Side-chain replacements in a nanobody against a clostridial DUF4393 protein

The target is a DUF4393 domain-containing protein from Clostridium.

Target sequence: MCNGIDQLAGAVGKFLEVVPDLYDDTLKPAAKESGKALSRIPRIINAALAPLDIWILNKEYNIEETKKLLAKKLENVEPEKIVPPEPYVAVPALQAISYSMNSEELRNMYANLLANSMNSDLKDSVHPSFVEIIKQLSPFDATLLNLLSTNKDLSFPIIKIRYTLSESNSEGVDYKKHIVDPSLGITLDNTDKYAISIDNLIRLHLIEVSYEKRLVDTSKYANIETSNIVQIIKSSVKSPHYTYFKIMQGLLNISPLGNSFIENCVV

Starting nanobody: EVQLVESGGGLVQPGGSLRLSCVGSGRYFDNLLVGWYRQAPGQEPEFLARIELTILAQYADSVKGRFTISRDLAKSTVYLQMDYLKPEDTAVYYCNAENGRLGVNAWGQGTQVTVSS

Computed backbone of the complex, before any changes:
Amino acid sequence: MCNGIDQLAGAVGKFLEVVPDLYDDTLKPAAKESGKALSRIPRIINAALAPLDIWILNKEYNIEETKKLLAKKLENVEPEKIVPPEPYVAVPALQAISYSMNSEELRNMYANLLANSMNSDLKDSVHPSFVEIIKQLSPFDATLLNLLSTNKDLSFPIIKIRYTLSESNSEGVDYKKHIVDPSLGITLDNTDKYAISIDNLIRLHLIEVSYEKRLVDTSKYANIETSNIVQIIKSSVKSPHYTYFKIMQGLLNISPLGNSFIENCVV
Amino acid sequence: EVQLVESGGGLVQPGGSLRLSCVGSGRYFDNLLVGWYRQAPGQEPEFLARIELTILAQYADSVKGRFTISRDLAKSTVYLQMDYLKPEDTAVYYCNAENGRLGVNAWGQGTQVTVSS
Repeated sequence: MCNGIDQLAGAVGKFLEVVPDLYDDTLKPAAKESGKALSRIPRIINAALAPLDIWILNKEYNIEETKKLLAKKLENVEPEKIVPPEPYVAVPALQAISYSMNSEELRNMYANLLANSMNSDLKDSVHPSFVEIIKQLSPFDATLLNLLSTNKDLSFPIIKIRYTLSESNSEGVDYKKHIVDPSLGITLDNTDKYAISIDNLIRLHLIEVSYEKRLVDTSKYANIETSNIVQIIKSSVKSPHYTYFKIMQGLLNISPLGNSFIENCVV
Repeated sequence: EVQLVESGGGLVQPGGSLRLSCVGSGRYFDNLLVGWYRQAPGQEPEFLARIELTILAQYADSVKGRFTISRDLAKSTVYLQMDYLKPEDTAVYYCNAENGRLGVNAWGQGTQVTVSS
């Protein structure tokens, strides 16, 4: 019970031991502006991470590669705002970076999370669950989410394809779900990969999909509905019992949790 | 502020190859959607290729199979490998990086590619 509190007190003590050098370098602005700005970030990062030594000392972490990522992520942060991260965010993130070294996409997300937890302006918005969310993303999931996040729009057209008994009788089966605009890279050959990824993003509550809602501007569905994907399916796939081809327009939104995750882990 | 610097252009014989580079600066560059465009004199700009992170690449039909876009996140660099070059590929090549959510739409200065004997 008290052991964790004692370790936190020890970590704070280690931080205070290294902070004096940080103050001297960061609080002398005129004499150090141009010549030392880029060189100070690695030293500041070392000082900010030093209190974590007690939690990570007996682990094989790729600390040097992690520091290089952090220097890049923190390069535009004012040096006085770079602070020690909370151990309950930083230790799991450091561990996860070590396990994700073969995926630049996931490693970048962990690095963003760690960097934001070291920024005094942002650290309070860093939720500890974000590390666990990243652990449940594939590199493709991360790429798709990042692509969605590059759009100014908050809502995206999406469709599913059903086969029903007739135009008026909606009894039937879903054939393909989660077909998005081809500008997001979907093709006939990878529709299942997109569907699985979108389902995972829904399960993680990063996005929301509904086929009971649609965009007001229905012309935004034209690129999907005229795509090679939809046209080939319409012409070549038949259900023996449900013969009427039906497109169901839907709506994909980035959720409030998804927006927070993007702000802390993706951008 | 995001800044882009293209390089790797030059004079090449028909059938030859060139590799263009786009080096980006700024904290957000690695998360931007990065693409290559070209413009010949008197012509409209033409989209060639774009890449999201390192995985999702898209190509214009006019260059599919001859051009390959790739990205090195550690170096903040996007590449365009151009093979089997034709005189019709002669143009100024531009790198673009964008993210509408962040309000970013940055262009490089361009690099000249000339394909002639």

All structures and effects described here are predictions, and none rests on a binding measurement.

The first mutant carries Asp30→Tyr in CDR1 of the nanobody (residues are numbered sequentially along each chain, without an antibody scheme). In the starting design, Asp30 forms a salt bridge with the target's Lys72. The mutant is predicted to bind better and becomes the baseline. Tyr30 gives up the salt bridge and rests against the target's Asn108, while the nanobody's Gln58 gains contact with target Ser183. Some hydrogen bonds from nanobody Arg27 and Thr54 disappear. A broad aromatic ring may be worth more here than a charge pair that competes with water, although the shifts elsewhere make the cause uncertain.

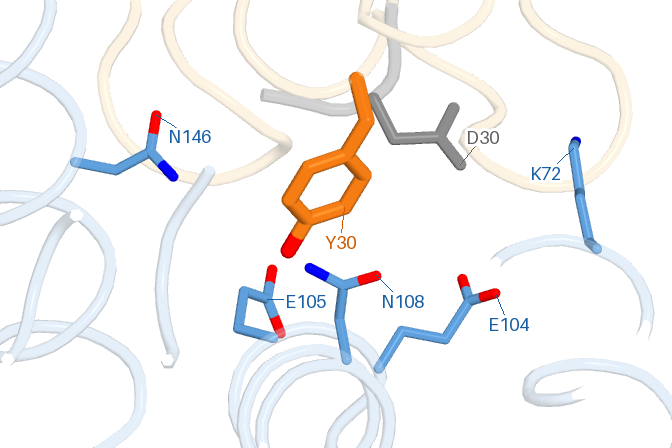
Asp30→Tyr near target Lys72, Glu105 and Asn108, with the old side chain in gray, the new one in orange and the target's residues in blue. In every panel, a dashed line is a polar contact in that particular model; some don't hold up in repeat predictions, and the text doesn't count them.

Next comes Glu52→Thr in CDR2, where the glutamate lies against the target's Thr143, Asn146 and Leu147. Predicted affinity increases, so Thr52 joins Tyr30 in the baseline. Threonine touches the same helical patch. In the nanobody, Thr54 regains a backbone hydrogen bond to target Glu105 and Arg101 adds one to target Thr150, while Leu56 leaves target Phe140 and Thr143. The patch offers no positive partner for a carboxylate, so a compact, neutral side chain probably covers it at a lower cost in shed water.

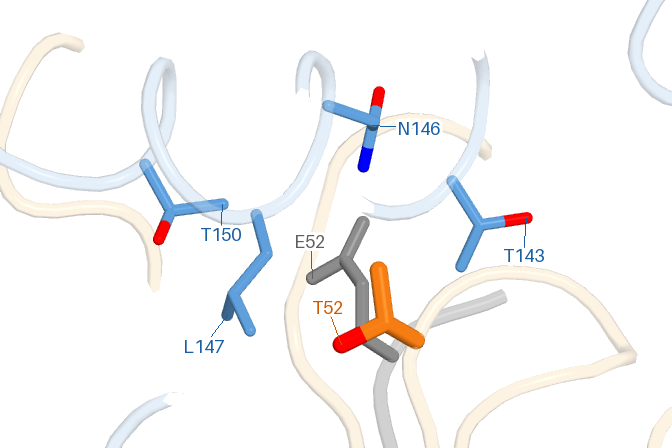
Glu52→Thr beside target Thr143, Asn146 and Leu147.

Leu53→Ile alters the neighboring CDR2 residue, which sits against the target's Glu105, Thr143 and Asn146. This mutant is predicted to bind much worse, and the baseline keeps leucine. Ile53 still reaches Glu105 and Asn146 but misses Thr143. Nanobody Thr52 also loses Thr143, though Leu56 picks it up, and Tyr30 and Arg50 lose their contacts with target Asn108 and Ser183. Isoleucine has the same volume as leucine but branches closer to the backbone, which suggests that shape matters at this site as well as hydrophobicity.

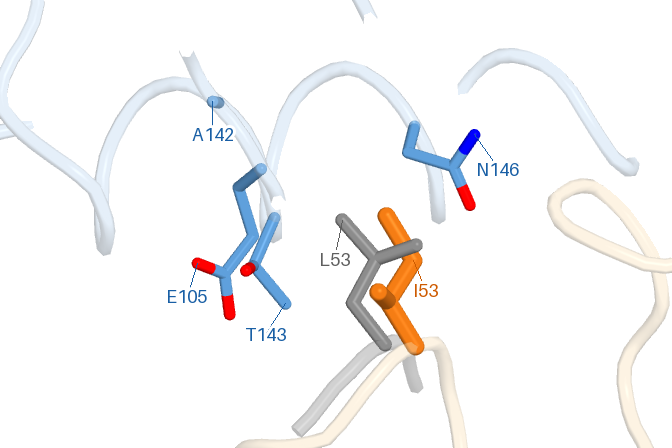
Leu53→Ile among target Glu105, Ala142, Thr143 and Asn146.

The following mutant combines Leu53→Ser + Ile55→Leu + Arg101→Leu. Leu53 has the contacts just described, and Ile55, also in CDR2, lies on the target's Glu105, Pro139 and Thr143. Arg101 in CDR3 hydrogen-bonds to target Ser149, Thr150 and Asn259 and forms a salt bridge with Glu263. The combination is expected to hurt badly and is dropped. The model gives no reliable placement of the nanobody, so there are no new contacts to inspect. Serine could leave a gap at 53, and leucine lacks arginine's polar tip, but the loss cannot be assigned to one replacement.

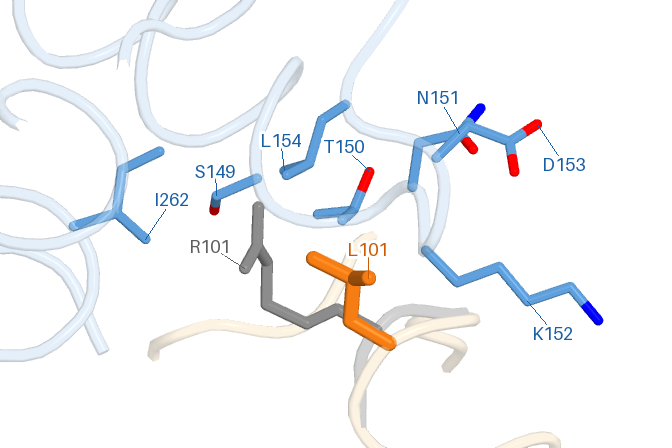
Arg101→Leu overlaid on the baseline pose, near target Ser149, Thr150 and Ile262.

Arg101→Gly, made alone, removes the side chain that reaches the target's Ser149, Asn259 and Glu263. Predicted affinity decreases sharply, and Arg101 stays. The complex can no longer be modelled with confidence. A likely explanation is that the long, positively charged arginine anchors CDR3 to a polar, acidic spot on the target. Glycine may also loosen the loop itself.

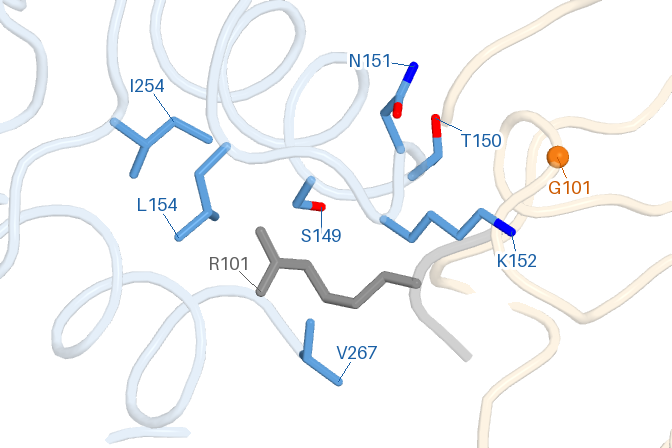
Arg101→Gly superimposed on the baseline pose, with target Ser149, Thr150 and Leu154 nearby.

Tyr30→Trp + Leu53→Tyr + Arg101→Gln involves all three CDRs. In the baseline, Tyr30 touches target Asn108, Leu53 sits between Glu105, Thr143 and Asn146, and Arg101 pairs with Glu263. The set is predicted to be severely damaging and is not kept. No dependable binding geometry emerges. The larger rings may crowd their sites, and glutamine can donate hydrogen bonds but cannot form a salt bridge. Any of these could contribute.

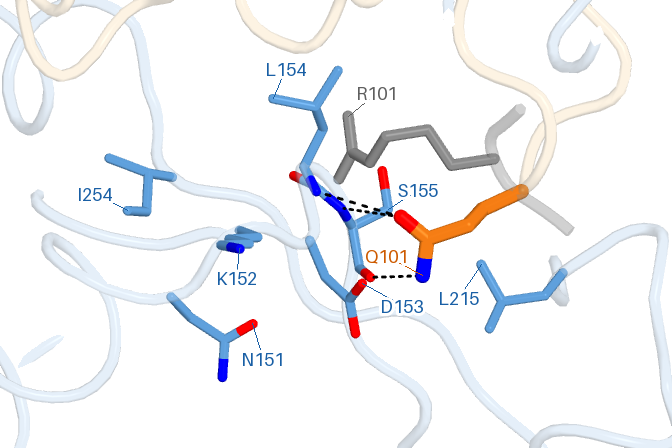
Arg101→Gln near target Asn151, Lys152, Asp153 and Leu154.

Tyr30→Asp + Ala57→Thr + Gly100→Lys restores the original residue at 30 and changes a position in each of CDR2 and CDR3. Tyr30 rests on target Asn108, Ala57 has no consistent contact with the target, and Gly100 makes a backbone-to-backbone hydrogen bond with Thr150. Together the replacements are predicted to boost binding, and all three enter the baseline, alongside Thr52. Asp30 recovers its salt bridge with Lys72, Thr57 makes no lasting contact, and Lys100 keeps the backbone bond. Nanobody Arg27 gains contacts with target Lys73 and Glu75, and Asn31 bonds to Asn108 while releasing Val266; Arg101 loses its backbone bond to Thr150. Replacing glycine might steady CDR3, but the contacts do not reveal which change is responsible. Since tyrosine was favored over aspartate earlier, the return of Asp30 need not be a gain in itself.

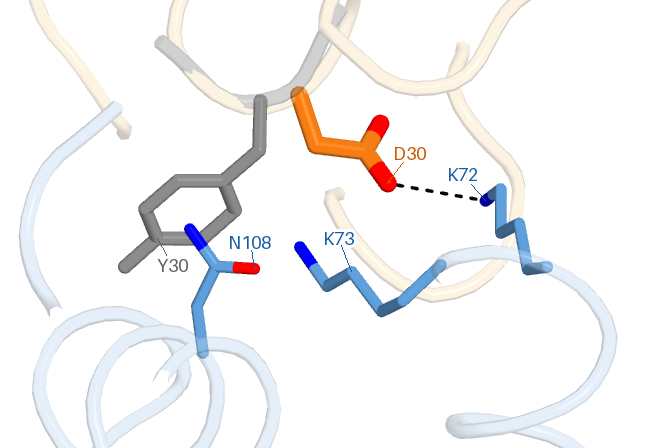
Tyr30→Asp near target Lys72, Lys73 and Asn108, with the previous nanobody overlaid on the new pose.

Leu53→Asn + Thr54→Asn + Leu56→Pro falls entirely within CDR2. Leu53 and Thr54 both lean on the target's Glu105, with Thr54 hydrogen-bonding to it through backbone and side chain, and Leu56 now touches Gly185 in a target loop. The mutant is predicted to bind far worse, leaving the baseline unchanged. Its position on the target is uncertain. Asparagine at 53 puts a polar amide where a hydrocarbon sat, and proline restricts the backbone, so the loop may lose both its packing and its shape.

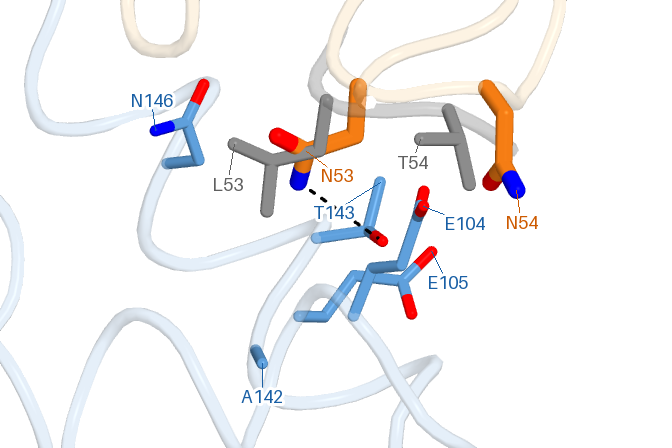
Leu53→Asn + Thr54→Asn beside target Glu105, Thr143 and Asn146.

In Tyr28→Trp + Asp30→Leu + Thr52→Arg, the outgoing Tyr28 of CDR1 lies against the target's terminal Val267. Asp30 pairs with Lys72, and Thr52 covers Thr143, Asn146 and Leu147. These replacements are predicted to diminish binding greatly and are discarded. The prediction does not settle on a trustworthy complex. Arginine would bring bulk and charge to the patch where threonine was favored over glutamate, which makes it a plausible cause, but it is not tested separately.

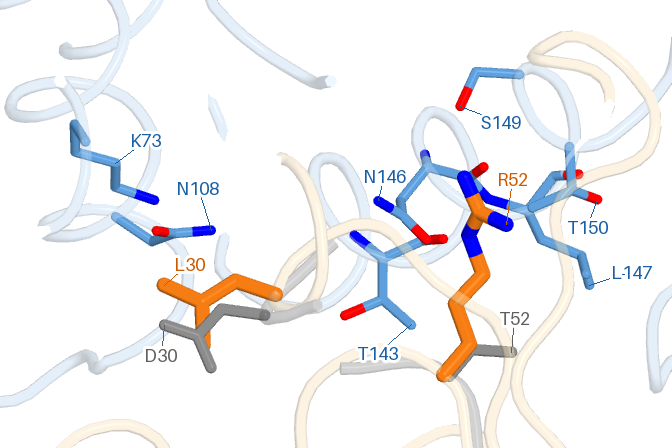
Asp30→Leu + Thr52→Arg laid over the baseline pose, near target Lys73, Asn108, Thr143, Asn146 and Leu147.

Another mutant carries Arg50→Lys + Leu53→Phe + Asn99→Gly. Arg50 in CDR2 hydrogen-bonds to the backbone of target Ser183, Leu53 occupies its site by Thr143, and Asn99 in CDR3 touches Thr150. A large decrease in predicted affinity follows, and none of the three is retained. No credible pose is available to explain it. Lysine may fall short of Ser183, phenylalanine may be too wide for leucine's place, and glycine has no side chain to offer Thr150.

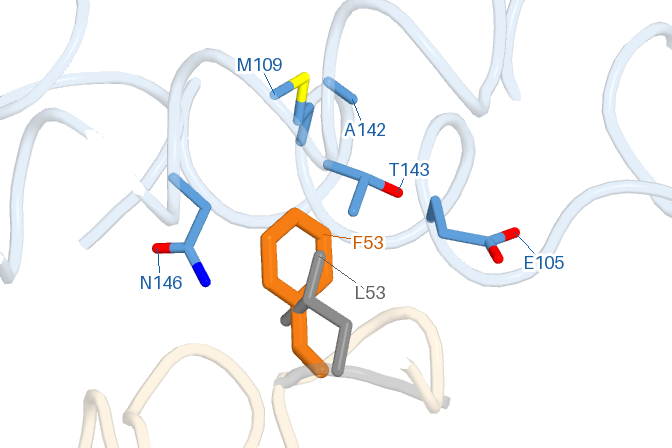
Leu53→Phe among target Glu105, Met109, Thr143 and Asn146.

Leu53→Asn + Ile55→Val + Leu56→Arg returns to the hydrophobic residues of CDR2. Leu53 contacts target Glu105, Thr143 and Asn146; Ile55 spans Glu105, Pro139, Phe140 and Thr143; and Leu56 meets Gly185. The changes are expected to hurt substantially, so the baseline stands. Here too the nanobody cannot be placed with confidence. Each replacement shrinks a nonpolar side chain or makes it polar, and their combined effect probably undermines the packing of the loop.

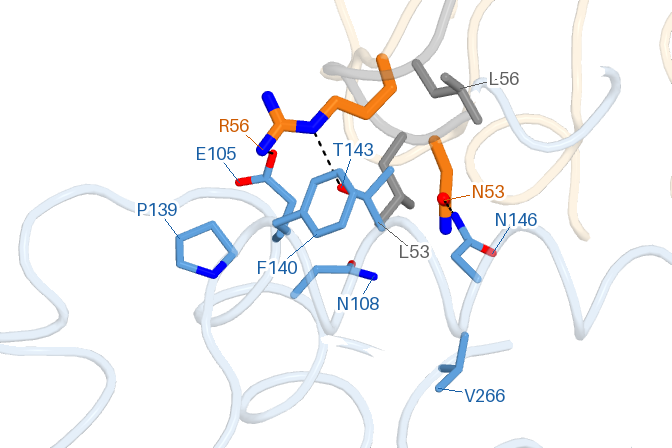
Leu53→Asn + Leu56→Arg with target Glu105, Pro139, Phe140, Thr143 and Asn146.

Leu56→Val shortens only the side chain that touches the target's Gly185. It is predicted to be very damaging, and leucine is kept. Val56 has no persistent contact with the target. Nanobody Asn31 trades its backbone bond to target Asn146 for a bond to Val266, Leu33 comes away from Leu147, and Arg50 lets go of Ser183. These scattered losses suggest that leucine's reach or shape helps seat the nanobody, beyond its own modest contact.

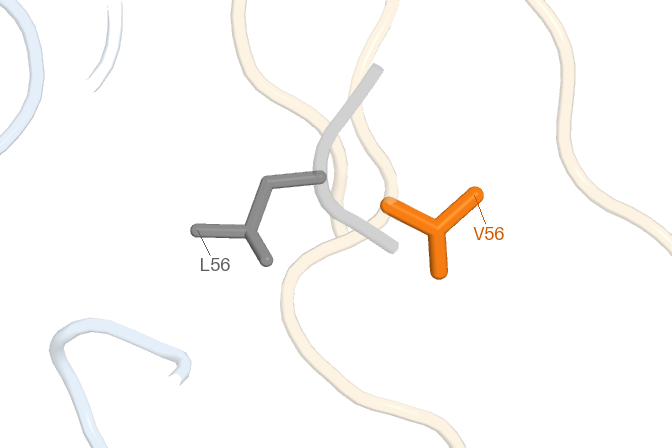
Leu56→Val, with the baseline nanobody overlaid on the mutant's pose and no target residue near enough to draw.

Thr52→Leu + Thr57→Ala + Val104→Ser changes one contact residue and two others. Thr52 lies on the target's Thr143, Asn146 and Leu147, whereas Thr57 and the CDR3 residue Val104 have no regular partner on the target. Predicted affinity drops steeply, and the mutant is set aside. The modelled arrangement is too uncertain to read. Leucine may overfill the space at 52, although indirect effects from the other positions cannot be excluded.

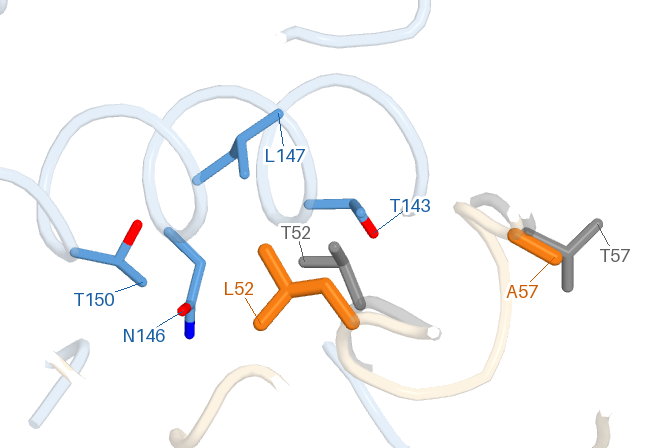
Thr52→Leu + Thr57→Ala, shown with target Thr143, Asn146, Leu147 and Thr150.

Ile55→Leu, on its own, swaps isomers at the position that touches target Glu105, Pro139, Phe140 and Thr143. The mutant is predicted to bind much worse, so Ile55 remains. No convincing complex is obtained. Size and hydrophobicity hardly change, so isoleucine's branching probably suits this surface or the conformation of CDR2. This replacement could by itself account for the earlier loss with Leu53→Ser + Ile55→Leu + Arg101→Leu.

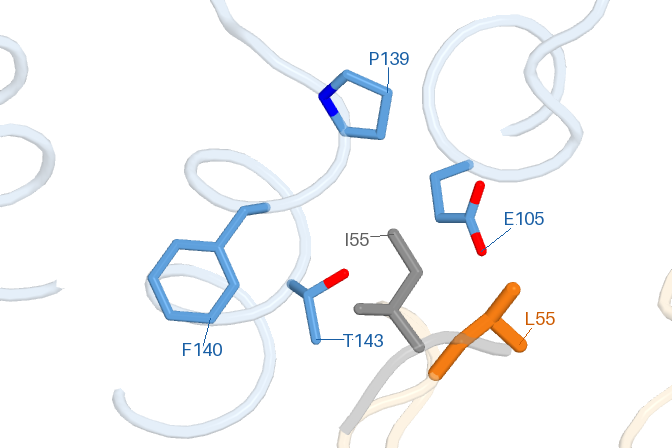
Ile55→Leu placed on the baseline pose, next to target Glu105, Pro139, Phe140 and Thr143.

The best design overall differs from the start by Glu52→Thr + Ala57→Thr + Gly100→Lys, with aspartate back at position 30. It is predicted to bind far better than the starting nanobody, and its interface is modelled with confidence.

Final nanobody: EVQLVESGGGLVQPGGSLRLSCVGSGRYFDNLLVGWYRQAPGQEPEFLARITLTILTQYADSVKGRFTISRDLAKSTVYLQMDYLKPEDTAVYYCNAENKRLGVNAWGQGTQVTVSS

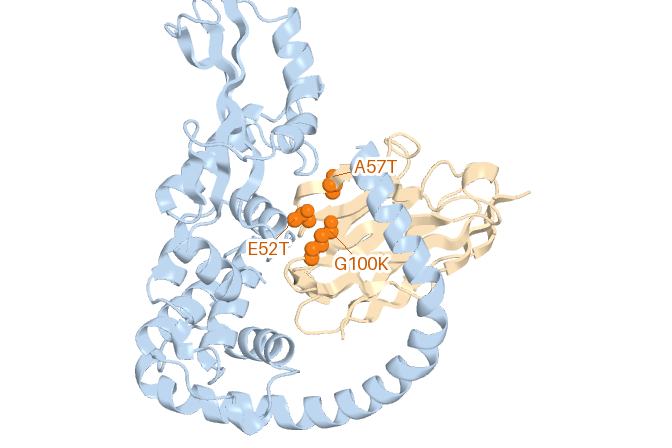
The final complex, with the target in pale blue, the nanobody in pale orange and the side chains that differ from the start as orange spheres.

The predictions favor a closely fitted CDR2 on the target's helical surface formed by Glu105, Pro139, Phe140, Thr143, Asn146 and Leu147. In the nanobody, that means a small neutral threonine at 52, leucine at 53, isoleucine at 55 and a leucine at 56 that reaches target Gly185. Thr54 hydrogen-bonds to Glu105 alongside them, though it is never varied alone. In CDR3, they favor arginine at 101, facing target Ser149, Asn259 and Glu263. Position 30 is more accommodating, taking either aspartate by target Lys72 or tyrosine by Asn108. Thr57 and Lys100 are supported only as part of a combination.

The predictions argue against a charged or bulky residue at 52, against removing the side chain of Arg101, and against treating leucine, isoleucine and valine as interchangeable in CDR2. At positions 53, 55 and 56, even one such conservative replacement is expected to cost much of the binding.